# Reading a minibinder interface on mannose-binding protein C

Our target was the C-type lectin domain of rat mannose-binding protein C.

Target sequence: NVGKKYFMSSVRRMPLNRAKALCSELQGTVATPRNAEENRAIQNVAKDVAFLGITDQRTENVFEDLTGNRVRYTNWNEGEPNNVGSGENCVVLLTNGKWNDVPCSDSFLVVCE

Starting minibinder sequence: ELTEEEKREKFLNQVKLLIKREFKELKEEAKELGLKEFDPETVQTLIDFSKNYGYGLTEEDKEELKEFVKEQKEEYKEILNQ

Nothing here was measured in an experiment; both the structures and the binding effects were predicted by computation.

## 1. Arg21Gln

We begin on the binder's first helix with Arg21Gln. The arginine lay against target Leu22 and formed a salt bridge with target Glu25. Predicted affinity was essentially unchanged, so the parent sequence, our best design so far, was kept. Glutamine only grazed those partners, but neighbouring binder residues gained contacts with target Met8, Val11 and Arg12, which may have compensated.

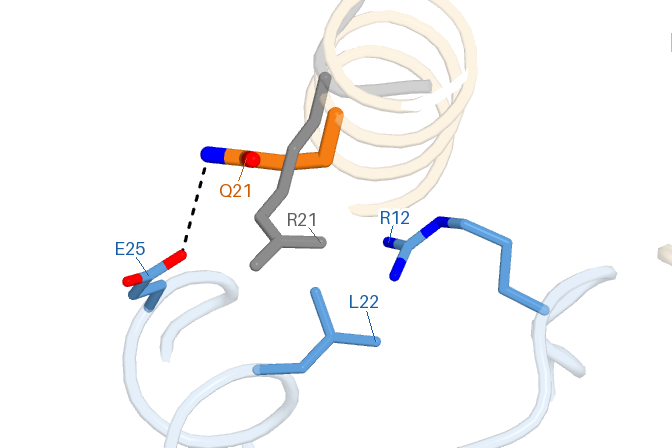
Arg21Gln near target Arg12, Leu22 and Glu25, with the old side chain gray, the new one orange and target residues blue. The close-ups each come from a single predicted structure, whose polar contacts are dashed; only those that persist from model to model count as bonds in the text.

## 2. Glu29Phe and Phe49Leu

Next came Glu29Phe with Phe49Leu. The glutamate, on helix 1, paired with target Arg12, while the phenylalanine, on helix 2, rested on target Val11. Predicted affinity was far lower, and we kept the parent sequence. The binder could no longer be placed reliably on the target, so we had no contacts to show which substitution mattered, or why.

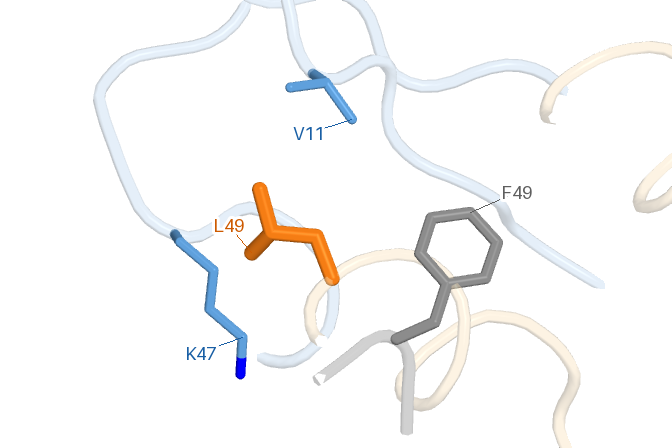
Phe49Leu with target Val11 and Lys47.

## 3. Phe11Lys and Asn52Leu

Now consider Phe11Lys with Asn52Leu. The phenylalanine, on helix 1, nestled against target Tyr6, Phe7 and Met8; the asparagine, on helix 2, brushed target Val45 and Lys47. This design had much lower predicted affinity and was dropped. Its bound position was uncertain. Putting a charge on a hydrophobic patch was probably costly, although Asn52Leu may have contributed.

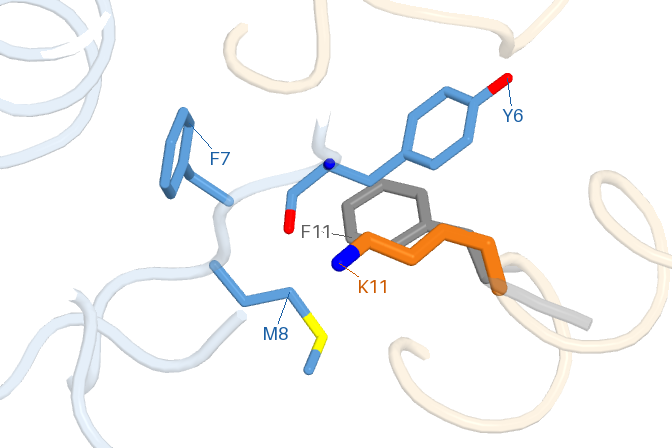
Phe11Lys beside target Tyr6, Phe7 and Met8.

## 4. Glu25Asp

Glu25Asp shortened an acidic side chain on helix 1 that just reached target Arg12. Predicted affinity hardly moved, and the parent sequence stayed. Aspartate settled against that arginine, and binder Thr45 met target Val11. Preserving the negative charge plausibly made this an even exchange.

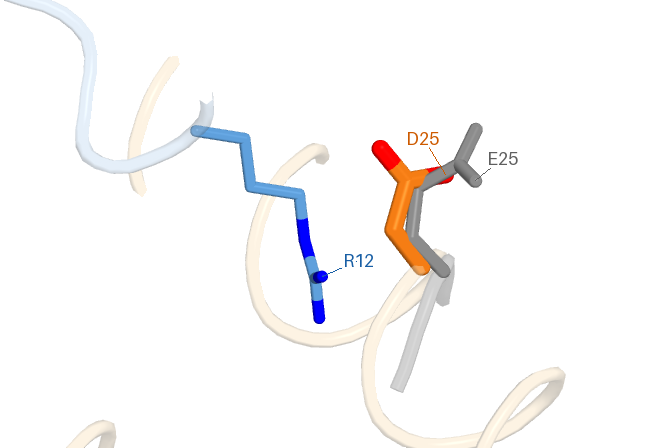
Glu25Asp next to target Arg12.

## 5. Leu18Gly and Glu22Gln

Leu18Gly and Glu22Gln altered successive turns of helix 1. The leucine contacted target Leu22 and Leu26, while the glutamate lay against target Val11 and formed a salt bridge with target Arg12. The result was far lower predicted affinity, and neither substitution was kept. No dependable binding arrangement emerged. Glycine removed a hydrophobic side chain and may have loosened the helix, but we could not separate that from the lost charge.

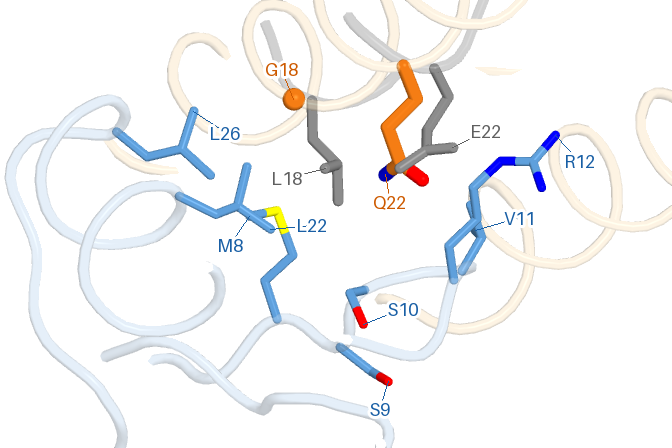
Leu18Gly and Glu22Gln with target Met8, Val11, Arg12, Leu22 and Leu26.

## 6. Leu46Gly and Lys51Glu

What about Leu46Gly with Lys51Glu, over on helix 2? The leucine leaned on target Val11, and the lysine had no lasting partner. Predicted affinity was about the same, leaving the parent sequence in place. Neither new residue held a target contact. Binder Glu22 traded its salt bridge with target Arg12 for a hydrogen bond to that residue's backbone, and added packing by binder Leu18 and Glu25 may have offset the losses.

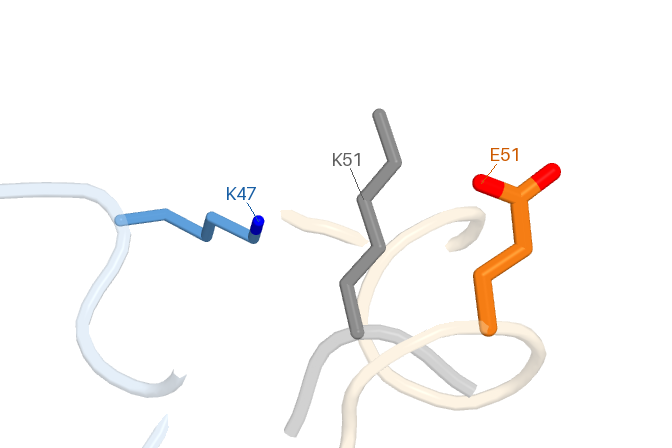
Lys51Glu with target Lys47.

## 7. Glu29Tyr and Gly54Met

This design combined Glu29Tyr, at a salt bridge to target Arg12, with Gly54Met, at a loop residue whose backbone hydrogen-bonded to that of target Phe7. We saw little change in predicted affinity and retained the parent sequence. Both interactions disappeared, and methionine only skimmed target Phe7, Met8 and Val45. Perhaps other gains balanced them: binder Gln14 bonded to the backbone of target Gln27, and binder Leu18 reached target Met8.

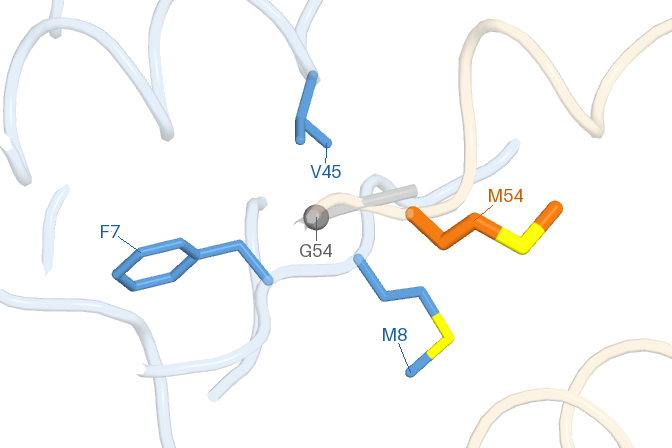
Gly54Met near target Phe7, Met8 and Val45.

## 8. Leu17Ser

Leu17Ser replaced a helix 1 leucine in glancing contact with target Leu26. Predicted affinity held level, and the substitution was not adopted. Serine made the same faint contact, suggesting that this leucine's hydrophobic bulk had contributed little.

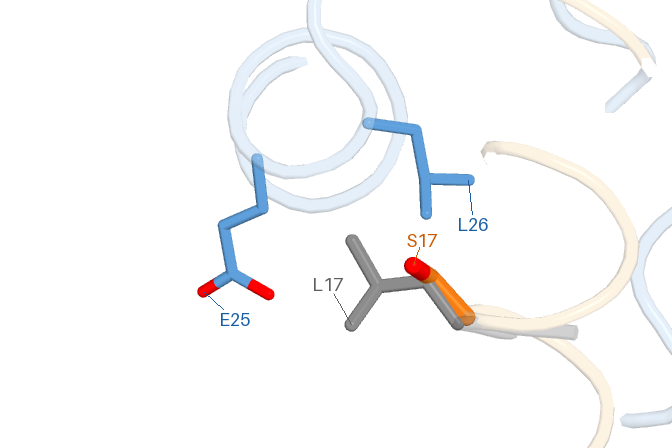
Leu17Ser beside target Glu25 and Leu26.

## 9. Phe11Ile and Leu18Arg

Then came Phe11Ile with Leu18Arg. Recall that the phenylalanine covered target Tyr6, Phe7 and Met8, and the leucine met target Leu22 and Leu26. Predicted affinity came out far lower, so the parent sequence stood. The modelled complex was too uncertain to interpret. Losing the aromatic ring, bringing a charge against the target's leucines, or both could have disrupted hydrophobic packing.

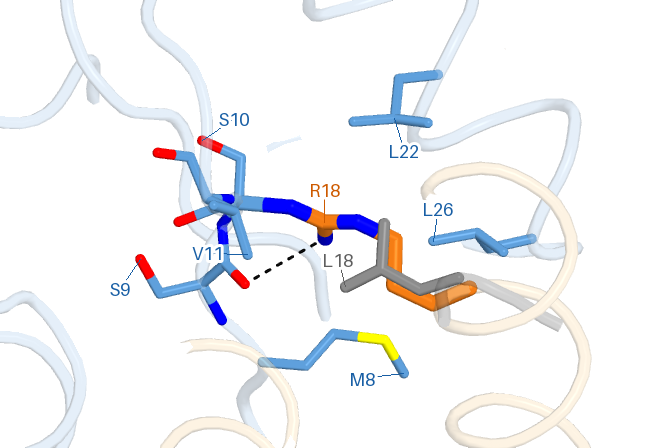
Leu18Arg among target Met8, Val11, Leu22 and Leu26.

## 10. Lys7His

Early in helix 1, Lys7His changed a residue that lightly touched target Tyr6. With predicted affinity much the same, the parent sequence continued. Histidine touched the tyrosine just as lightly, as we might expect at the rim of an interface, and binder Leu18 gained packing against target Met8.

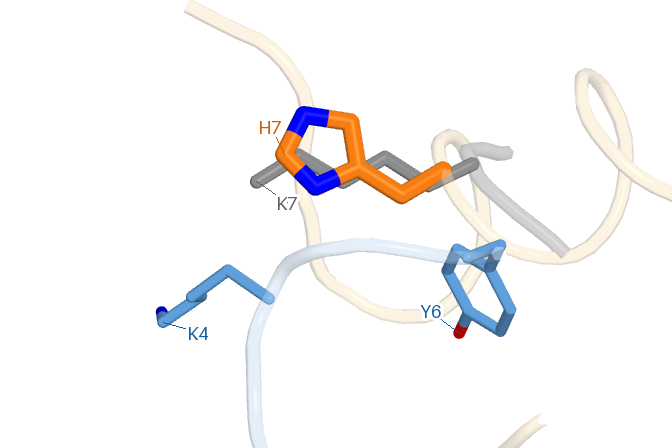
Lys7His with target Lys4 and Tyr6.

## 11. Glu4Trp and Asn52Tyr

Glu4Trp and Asn52Tyr introduced aromatic side chains where contact had been slight: the glutamate with target Lys4 and Tyr6, the asparagine with target Val45 and Lys47. Predicted affinity was comparable, and neither was carried forward. Tryptophan packed against the glutamate's partners, while tyrosine grazed target Phe7, Met8, Ser9 and Val45. Contacts around target Arg12 also shifted. Apparently, extra packing at the rim brought little net benefit.

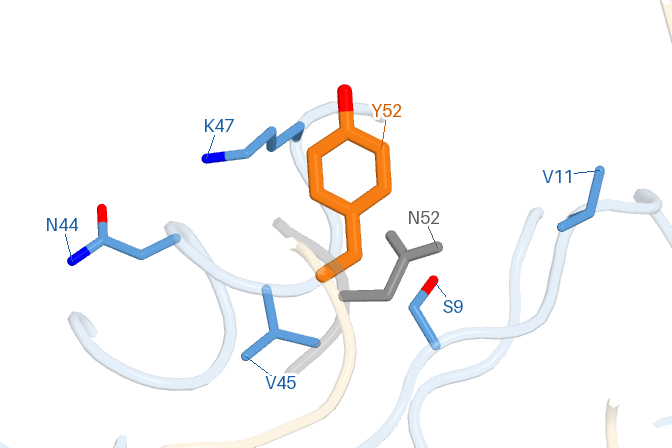
Asn52Tyr near target Ser9, Val11, Asn44, Val45 and Lys47.

## 12. Tyr55Glu

In the binder loop after helix 2, Tyr55Glu replaced a ring that rested on target Ala41. Predicted affinity was higher, and this design became the parent sequence. Glutamate made only light contact with target Lys4 and Tyr6, while binder Leu18 gained packing against target Met8, and binder Phe49 against target Ser10. Attraction to the lysine's positive charge, or a subtle reseating of the binder, could explain the gain.

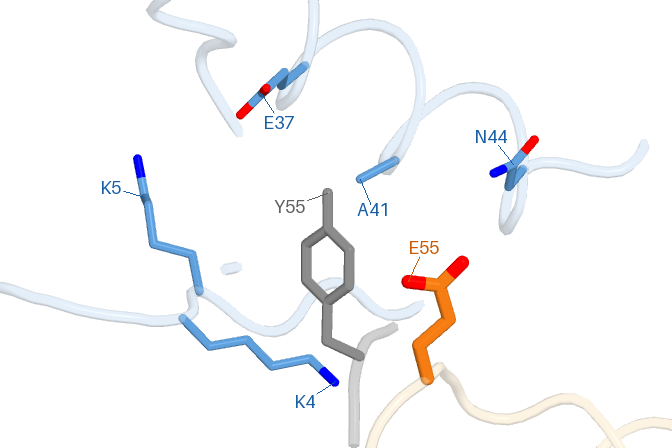
Tyr55Glu with target Lys4, Lys5, Glu37, Ala41 and Asn44.

## 13. Glu22Trp

Glu22Trp took us back to the glutamate that lay against target Val11 and paired with target Arg12. Compared with the new parent sequence, predicted affinity was lower, so glutamate stayed. Tryptophan held on to the valine but lost the arginine, which paired with binder Glu25 instead. Since a replacement salt bridge formed, the bulky ring's fit may have mattered more than the missing charge.

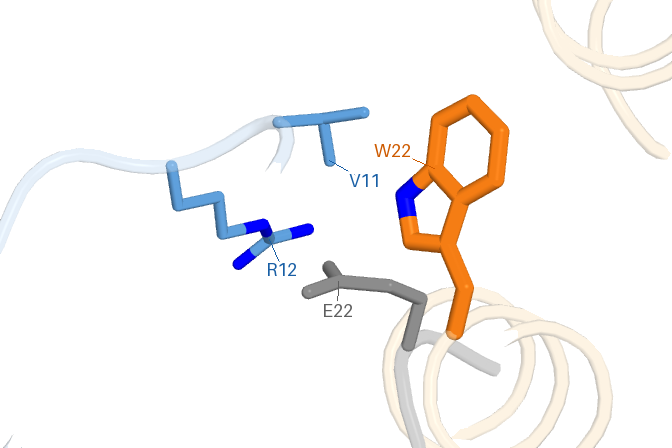
Glu22Trp beside target Val11 and Arg12.

## 14. Phe49Met

Phe49Met exchanged a ring, by then lying across target Ser9, Ser10 and Val11, for a flexible chain. Predicted affinity showed no real change, and the parent sequence remained. Methionine only brushed target Ser9 and Val11, while binder Thr45 picked up packing against that valine. The ring therefore seemed dispensable.

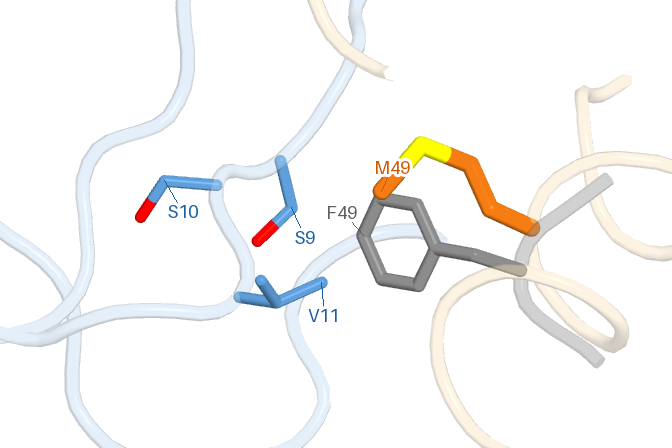
Phe49Met with target Ser9, Ser10 and Val11.

## 15. Leu26Asn

Leu26Asn altered the binder's own Leu26, a helix 1 residue that scarcely reached target Arg12. Lower predicted affinity ruled this design out. Asparagine kept the faint contact; elsewhere, binder Arg8 and Thr45 gained packing, and binder Phe49 left target Ser10. These contacts offered no clear explanation, though asparagine's poor fit to helices may have played a part.

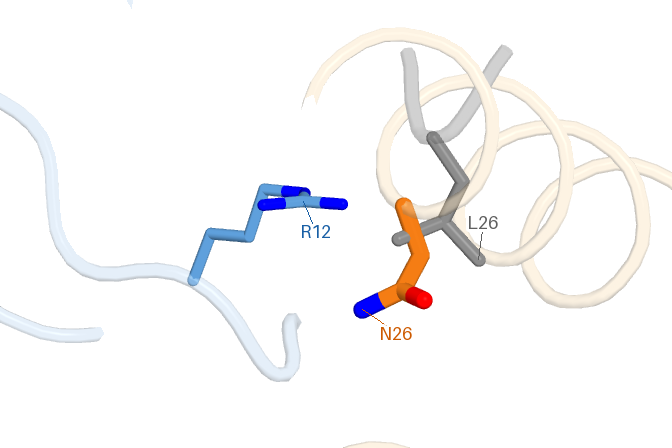
Leu26Asn near target Arg12.

## 16. Glu29Tyr and Glu55Ala

Glu29Tyr returned, this time with Glu55Ala. The first glutamate paired with target Arg12, and the second skirted target Lys4 and Tyr6. Predicted affinity was far lower, so both glutamates were retained. Tyrosine found no stable partner, alanine only grazed target Tyr6, and binder Glu25 took up a salt bridge to the arginine. Because Glu29Tyr had been tolerated in design 7, we might suspect the lost charge at position 55, but neither design tested it alone.

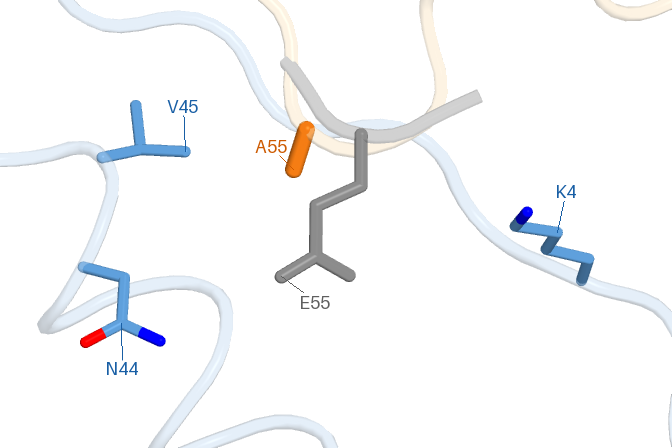
Glu55Ala with target Lys4, Asn44 and Val45.

## 17. Gln14Arg and Phe49Asn

Gln14Arg arrived with Phe49Asn. On helix 1, the glutamine lay against target Met8 and hydrogen-bonded to the backbone of target Leu26; the phenylalanine covered target Ser9 through Val11. The pair gave higher predicted affinity, and both entered the parent sequence.

Arginine preserved the glutamine's interactions and added a hydrogen bond to the backbone of target Glu113. Asparagine merely skimmed target Ser9, Val11 and Lys47. Binder Val15 and Thr45 gained packing, and binder Glu22 swapped its salt bridge for a hydrogen bond to the backbone of target Val11. Arginine's longer reach offered a plausible explanation, although the credit belonged to the pair.

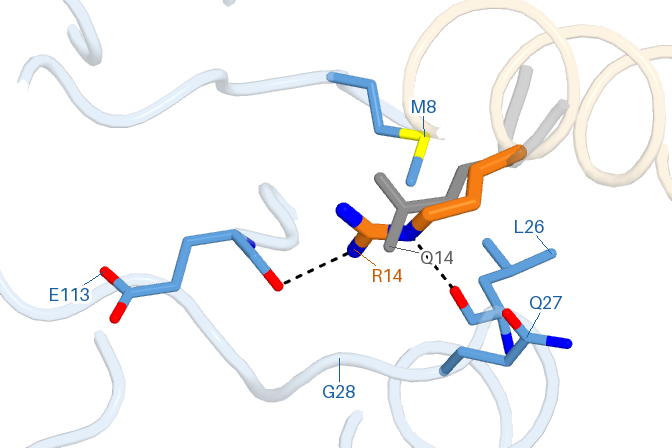
Gln14Arg among target Met8, Leu26, Gln27, Gly28 and Glu113.

## 18. Glu4Ala and Leu46Ile

Now take Glu4Ala with Leu46Ile. The glutamate had marginal contact with target Val2 and Tyr6, and the leucine sat against target Val11. Predicted affinity was higher, making this the parent sequence. Alanine held no target contact, and isoleucine stayed on the valine. Binder Asn52 gained a hydrogen bond to the backbone of target Asn44, although binder Val15 left target Met8 and binder Arg21 approached the similarly charged target Arg18. Helix 2 may have seated more favorably, but neither substitution was isolated.

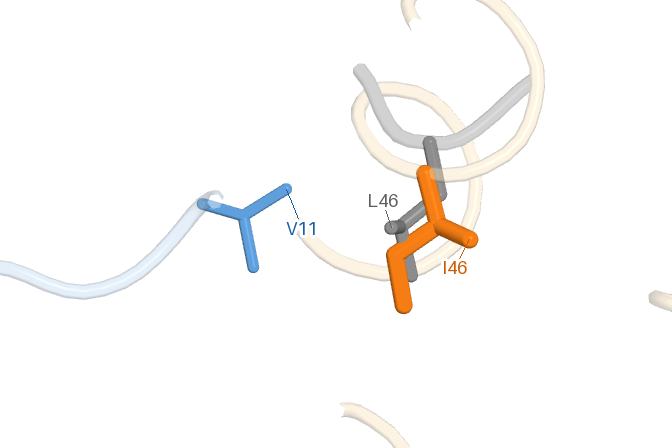
Leu46Ile beside target Val11.

## 19. Ala30Ser

Ala30Ser added a hydroxyl at a binder position with no persistent target contact. Predicted affinity was effectively unchanged, and alanine stayed. Serine also remained off the interface, which probably explained the result, even though binder Asn49 gained a hydrogen bond to the backbone of target Ser9.

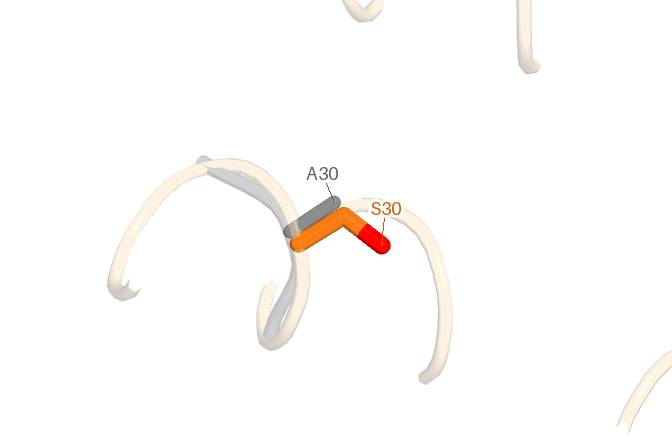
Ala30Ser, with no target residue close enough to be drawn.

## What the predictions favored

The best design overall was design 18, carrying Glu4Ala, Gln14Arg, Leu46Ile, Phe49Asn and Tyr55Glu. Its predicted affinity was far higher than that of the starting binder, and its interface was modelled with confidence.

Final sequence: ELTAEEKREKFLNRVKLLIKREFKELKEEAKELGLKEFDPETVQTIIDNSKNYGEGLTEEDKEELKEFVKEQKEEYKEILNQ

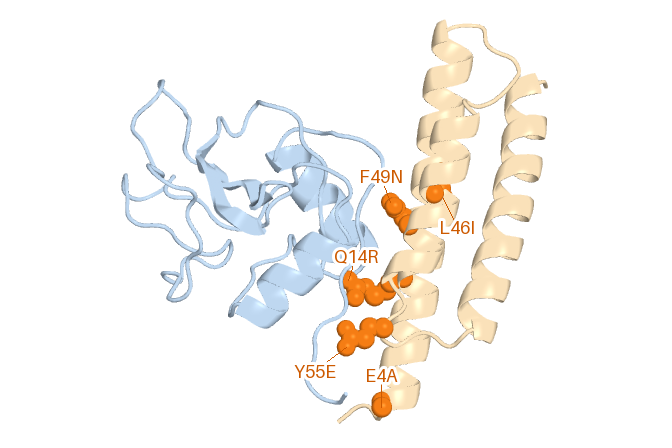
The final complex, with the target pale blue, the binder pale orange and side chains that differ from the start as orange spheres.

So what did this target want? The predictions favored a hydrophobic center, with aromatic binder Phe11 against target Tyr6, Phe7 and Met8, and aliphatic binder Leu18 against target Met8 and Leu26. From helix 2, binder Tyr53 covered target Met8 and Val45, while binder Thr45 and Ile46 met target Val11.

Around that center, they favored hydrogen bonds to the target's backbone: binder Arg14 to target Leu26 and Glu113, binder Glu22 to target Val11, and binder Asn52 to target Asn44. Acidic residues suited the surroundings of target Arg12, although individual salt bridges proved expendable. Glutamate at binder position 55, near target Lys4, was the only substitution to raise predicted affinity on its own, and position 49 did not need a ring.

The predictions argued against tryptophan at binder position 22 and asparagine at 26, against removing the acids at 29 and 55 together, and against combining Glu29Phe with Phe49Leu. Above all, they favored keeping binder Phe11 and Leu18: although those were only tested in paired substitutions, every design that changed either had far lower predicted affinity.